Editing a helical minibinder against FtsB

The starting design was a 67-residue minibinder that laid two helices along a helical stretch of the cell division protein FtsB from Methylobacteriaceae.

Target sequence: MRRGQKTSAEQVVLKLRQIEVQTAQGKSLSLACKEAEISEQSYYRWRKEYGGLQIDQARKMKDLERENARLRRLVADLSLEKQVLADVASGNL

Starting design: SEELRREAIEKAEKALEKADKAIETLRNILETAGPDFSDAERAEFDDALEDAEQIKQELQEILEELQ

This is the structural model for those sequences.
């Protein structure tokens, strides 16, 4: 009876991420798959089918983190420039 | 001092342009990627947008004083 089985696309991506993180940390693929409750054959099949989505999302988040760091630096620079301009406007310079 | 004020006006106008572009970029990121953000990620981008908007407002006030 498989009515309670929940192997949605979202669950597959989460299990793939768990396994990839754990193996990157030194855990064997066999053990990581066992803990994620899938076979190694299912891992490779799902990686082929869904791995592109996970890689694209990771790349997108890394790009957004880089853009956030750039924008934070820009805002900090504008804040410093604003103070100088305020001093000029007030006649202090 | 008139020359200094003229230069400050030009710098304030350029700073406003940079702030507008940053705000546009942040709003677009929040609109398109925001639904997928964690709470922490959303807070970081929301904070950046709020800061950029406040800097823009202050620059506008300074520009009015310079003119």
């Amino acid at each position: 009876m498989r009515r309670g089985q929940k192997t949605s696309a979202e669950q597959v991506v989460l299990k793939l991420r768990q396994i990839e993180v754990q193996t990157a940390q030194g855990k064997s693929l066999s053990l990581a798959c066992k803990e994620a409750e899938i076979s190694e054959q299912s891992y490779y099949r799902w990686r082929k089918e869904y791995g592109g989505l996970q890689i694209d999302q990771a790349r997108k988040m890394k790009d957004l983190e880089r853009e956030n760091a750039r924008l934070r630096r820009l805002v900090a620079d504008l804040s410093l420039e604003k103070q100088v301009l305020a001093d000029v406007a007030s006649g202090n310079l | 001092s008139e020359e200094l004020r003229r230069e400050a006006i030009e710098k304030a106008e350029k700073a406003l342009e940079k702030a507008d572009k940053a705000i546009e970029t942040l709003r677009n990121i929040l609109e398109t990627a925001g639904p997928d953000f964690s709470d922490a990620e959303r807070a970081e981008f929301d904070d950046a947008l709020e800061d950029a908007e406040q800097i823009k407002q202050e620059l506008q006030e300074i520009l009015e004083e310079l003119q």

The binder's first helix ran from target Leu93 back to Leu64, and its second returned from target Met61 to Ala89. Together they covered a strip rich in leucine and valine, bordered by polar and charged side chains. All structures and binding effects described here were computed, not measured. Each mutant was made from the best design so far, called the incumbent.

The first mutant, Leu59Glu, changed a second-helix leucine that rested against target Lys82. It was predicted to bind more weakly and was dropped. No reliable pose emerged. Although glutamate could in principle pair with lysine, the leucine's nonpolar packing probably mattered more.

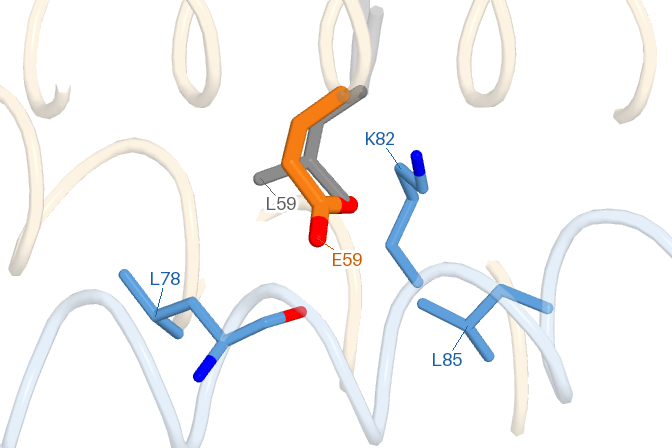
Leu59Glu beside target Leu78, Lys82 and Leu85, with the old side chain gray, the new one orange and target residues blue. Throughout, dashed lines are the polar contacts of just the one model drawn; the discussion ignores those that don't recur across predictions.

Near the binder's C-terminus, Leu66Met replaced a leucine touching target Val88 and Ala89. The edit was predicted to be tolerated, and the incumbent stayed. Methionine kept only the Ala89 contact, and binder Leu4 also left target Val88, suggesting some latitude at this end.

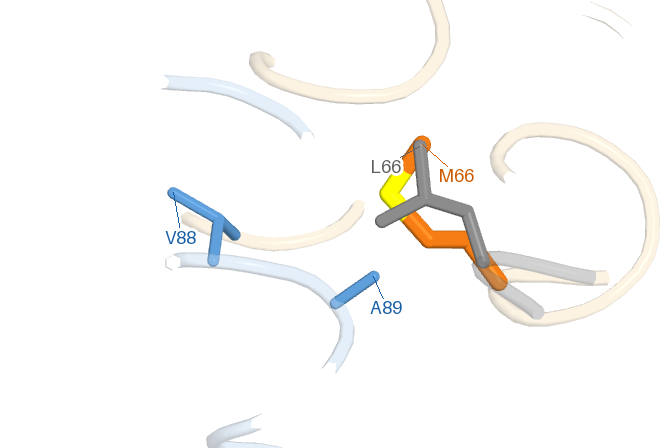
Leu66Met with target Val88 and Ala89.

Asp51Trp/Leu66Ile altered the same leucine along with an aspartate that grazed target Val75. The pair ranked about level with the incumbent and was not kept. Tryptophan lay against target Val75 and Ala76, while isoleucine held only Ala89. Binder Leu4 lost target Val88, and binder Lys18 lost target Leu74, so gains and losses may have cancelled.

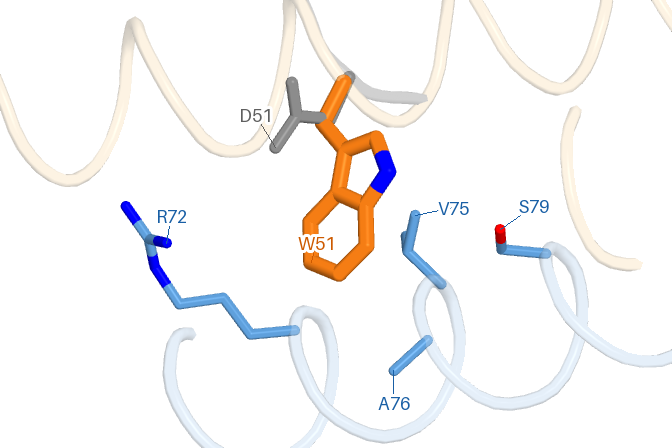
Asp51Trp near target Arg72, Val75, Ala76 and Ser79, with the old binder laid onto the new pose.

Ile62Phe enlarged a side chain nestled among target Lys82, Leu85 and Ala86. The modelled interaction got weaker, so isoleucine remained. The mutant could not be placed with confidence; a rigid aromatic ring was perhaps too bulky for the space.

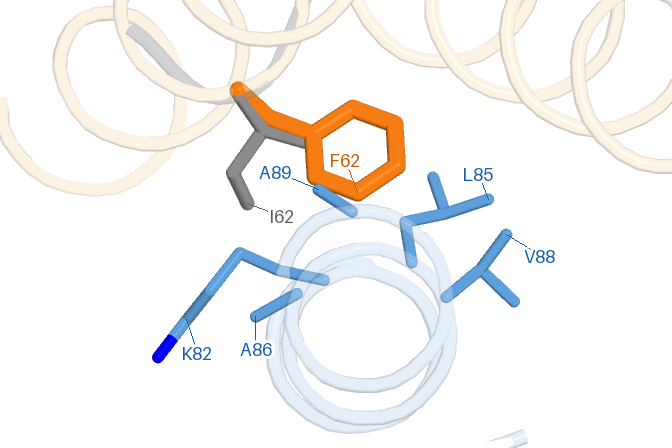
Ile62Phe laid onto the earlier design's pose, with target Lys82, Leu85, Ala86, Val88 and Ala89.

In the first helix, Ala19Met lengthened a residue that only brushed target Leu78. This was predicted to impair binding and was discarded. With no dependable pose, the cause was uncertain, but methionine may have crowded the place where the helices met.

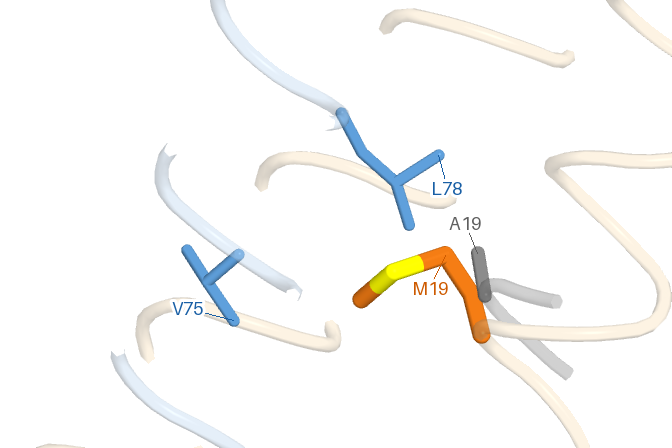
Ala19Met with target Val75 and Leu78.

Glu44Trp replaced a glutamate joined to target Arg72 by a backbone hydrogen bond. Predicted binding was essentially unchanged, and the incumbent stood. Tryptophan spread over target Asn68, Leu71 and Arg72. Binder Lys18 traded target Leu74 for a salt bridge to Glu81, and binder Leu66 lost target Val88. Covering more surface here was apparently not enough.

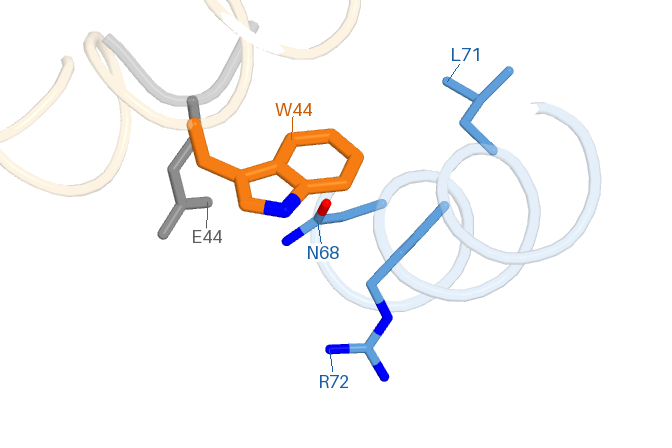
Glu44Trp with target Asn68, Leu71 and Arg72.

Glu44Ser/Glu58Asp shortened both that glutamate and another, which lay against target Lys82 and formed a salt bridge with it. The mutant was predicted to bind more tightly and became the incumbent. Serine hydrogen-bonded to target Asn68 and Arg72, while aspartate preserved both interactions with Lys82. Binder Lys11 gained target Leu85, although binder Lys18 lost target Leu74 and binder Leu66 lost target Val88. A small hydroxyl plausibly suited the polar patch, but neither edit was tested alone, so the credit belonged to the pair.

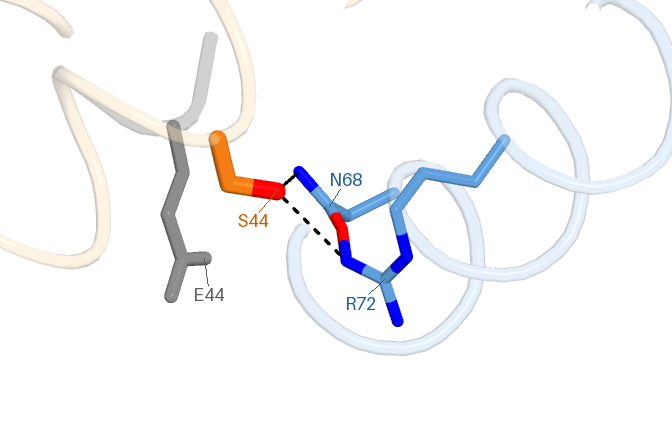
Glu44Ser with target Asn68 and Arg72.

On this background, Leu59Asp again changed the leucine lying against target Lys82. It ranked far lower and was rejected. Like glutamate, aspartate left the pose unresolved. Both results suggested that a carboxylate was a costly substitute for nonpolar packing here, and aspartate's low helix propensity may have added to the cost.

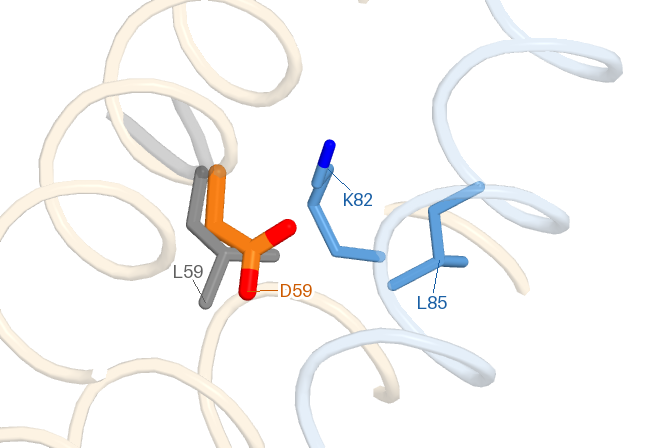
Leu59Asp laid onto the earlier design's pose, with target Lys82 and Leu85.

Thr25Leu/Ser44Asp changed a threonine touching target Leu71 and the serine bonded to target Asn68 and Arg72. The combination was predicted to be severely damaging, and neither edit was retained. No trustworthy complex was obtained. Leucine may have crowded the interface, or aspartate may have upset the hydrogen bonds, but their effects could not be separated.

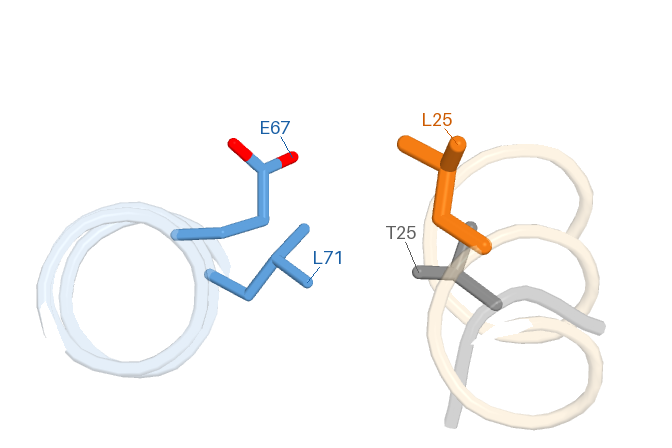
Thr25Leu with target Glu67 and Leu71.

Leu4Ala trimmed a leucine near the binder's N-terminus that leaned on target Val88. The ranking hardly moved, leaving the incumbent in place. Alanine scarcely reached that valine, which implied that the original contact contributed little.

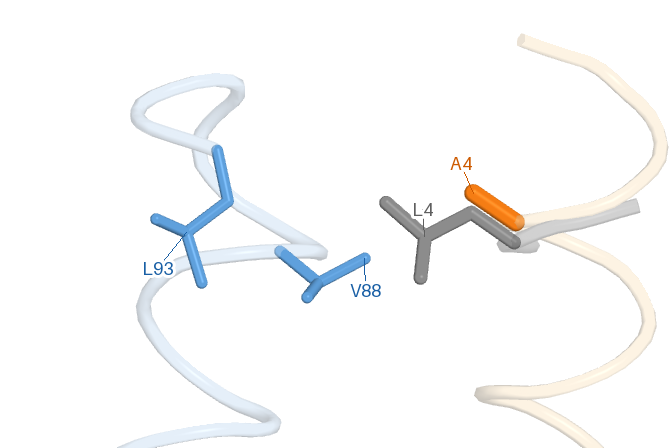
Leu4Ala with target Val88 and Leu93.

Lys11Arg exchanged one positive residue for another at a position touching target Leu85. The modelled interaction got stronger, and the edit was carried forward. Arginine kept that contact and added a salt bridge to target Glu81. Its longer reach and broad guanidinium group probably let it engage the carboxylate without leaving the leucine.

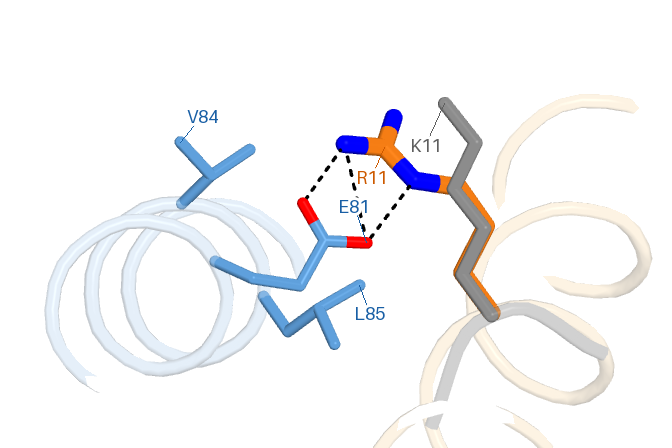
Lys11Arg with target Glu81, Val84 and Leu85.

Ile55Gln put an amide where isoleucine had contacted target Leu78 and Ser79. This mutant ranked lower and was set aside. Glutamine retained both contacts and added a hydrogen bond to target Lys82. Binder Ser44 gained a backbone hydrogen bond to target Arg72 and binder Leu66 regained target Val88, but binder Lys18 lost target Leu78. The new bonds likely failed to repay the cost of burying a polar group.

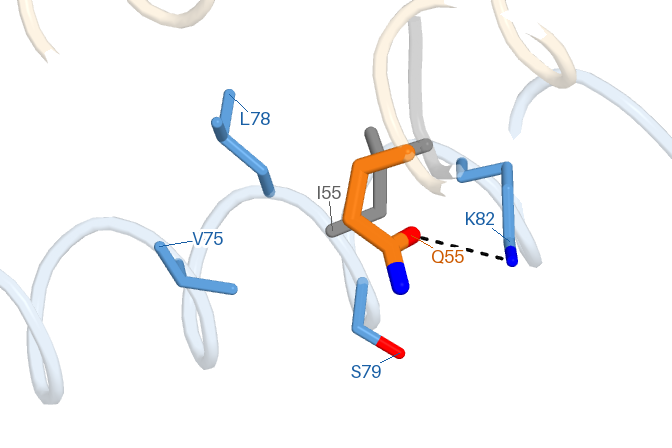
Ile55Gln with target Val75, Leu78, Ser79 and Lys82.

Ala48Ile enlarged a second-helix residue that just reached target Val75. It was predicted to improve binding and joined the incumbent. Isoleucine fitted against target Leu71, Arg72 and Val75, apparently filling space that alanine had left empty. Binder Phe45 also picked up target Leu64, and binder Glu41 no longer sat near the like charge of target Glu65.

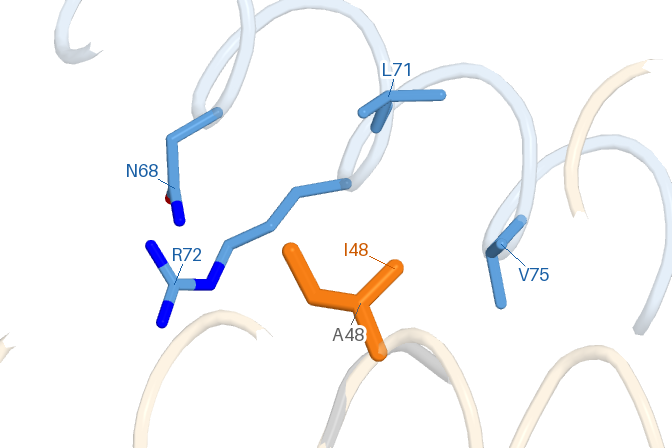
Ala48Ile with target Asn68, Leu71, Arg72 and Val75.

Glu41Leu replaced a glutamate that now had no consistent target partner. The predicted effect was neutral, so glutamate stayed. Leucine touched target Met61, Leu64, Glu65 and Asn68, while binder Phe37 gained target Leu64 and binder Phe45 gained target Leu71. These contacts did not explain the lack of improvement.

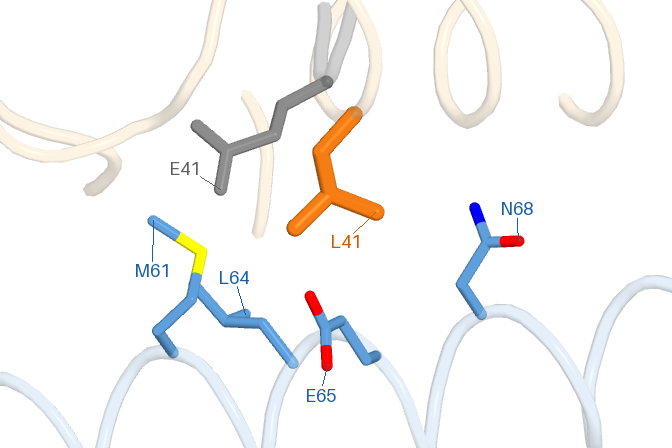
Glu41Leu near target Met61, Leu64, Glu65 and Asn68, with the old binder laid onto the new pose.

Ile55Val shortened the isoleucine that by then touched target Val75, Leu78 and Ser79. It was predicted to be tolerated but did not displace the incumbent. Valine kept the latter two contacts, binder Ala52 took up target Val75, and binder Ile48 gained target Asn68. Set beside glutamine, this suggested that nonpolar character mattered more here than exact size.

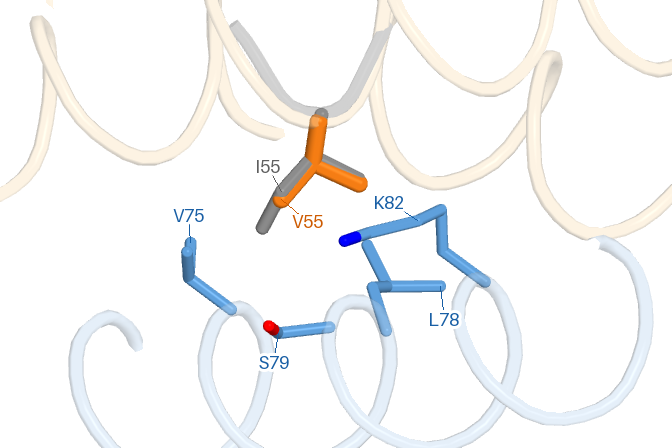
Ile55Val with target Val75, Leu78, Ser79 and Lys82.

Ala12Thr altered a first-helix alanine in marginal contact with target Leu85. The mutant ranked about the same and was not adopted. Threonine also merely skimmed that leucine, so it probably offered the interface nothing new.

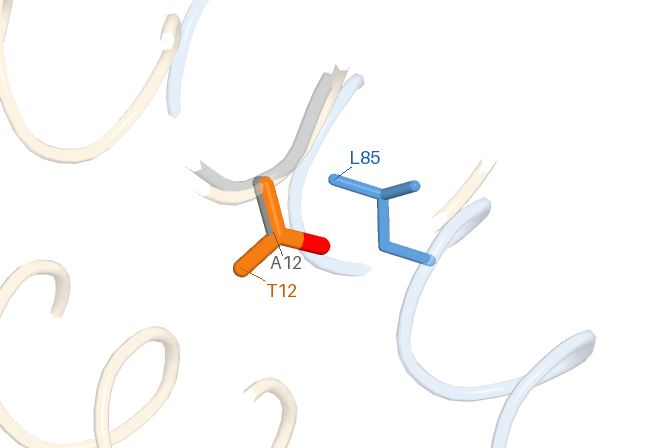
Ala12Thr with target Leu85.

The best design overall carried Lys11Arg/Glu44Ser/Ala48Ile/Glu58Asp. It ranked far higher than the start, and its interface was predicted with confidence.

Final design: SEELRREAIERAEKALEKADKAIETLRNILETAGPDFSDAERASFDDILEDAEQIKQDLQEILEELQ

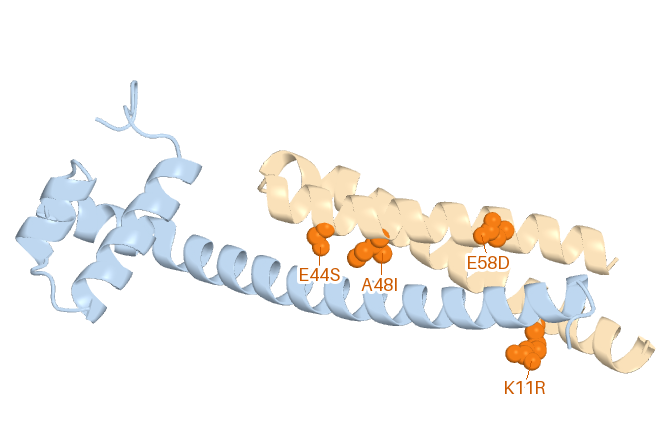
The final complex, with the target pale blue, the binder pale orange and side chains that differ from the start as orange spheres.

Against FtsB, the predictions favored a nonpolar core along the target helix. On the binder's second helix, Phe45 covered target Leu64 and Asn68, and Ile48 filled the space by target Leu71, Arg72 and Val75. Binder position 55 suited isoleucine or valine, while Leu59 and Ile62 supplied aliphatic packing around target Lys82. From the first helix, Thr25 and Leu26 met target Leu71, and binder Lys18 met target Leu78.

Along the borders, the predictions favored matched polar partners: arginine at binder position 11 for target Glu81 and, as a pair, serine at 44 for target Asn68 and Arg72 with aspartate at 58 for target Lys82. They argued against acidic residues at binder position 59, glutamine at 55, phenylalanine at 62, methionine at 19 and the Thr25Leu/Ser44Asp combination. The edits tried at binder positions 4, 12, 41 and 66 made little difference, and extra contacts alone were no assurance of tighter predicted binding.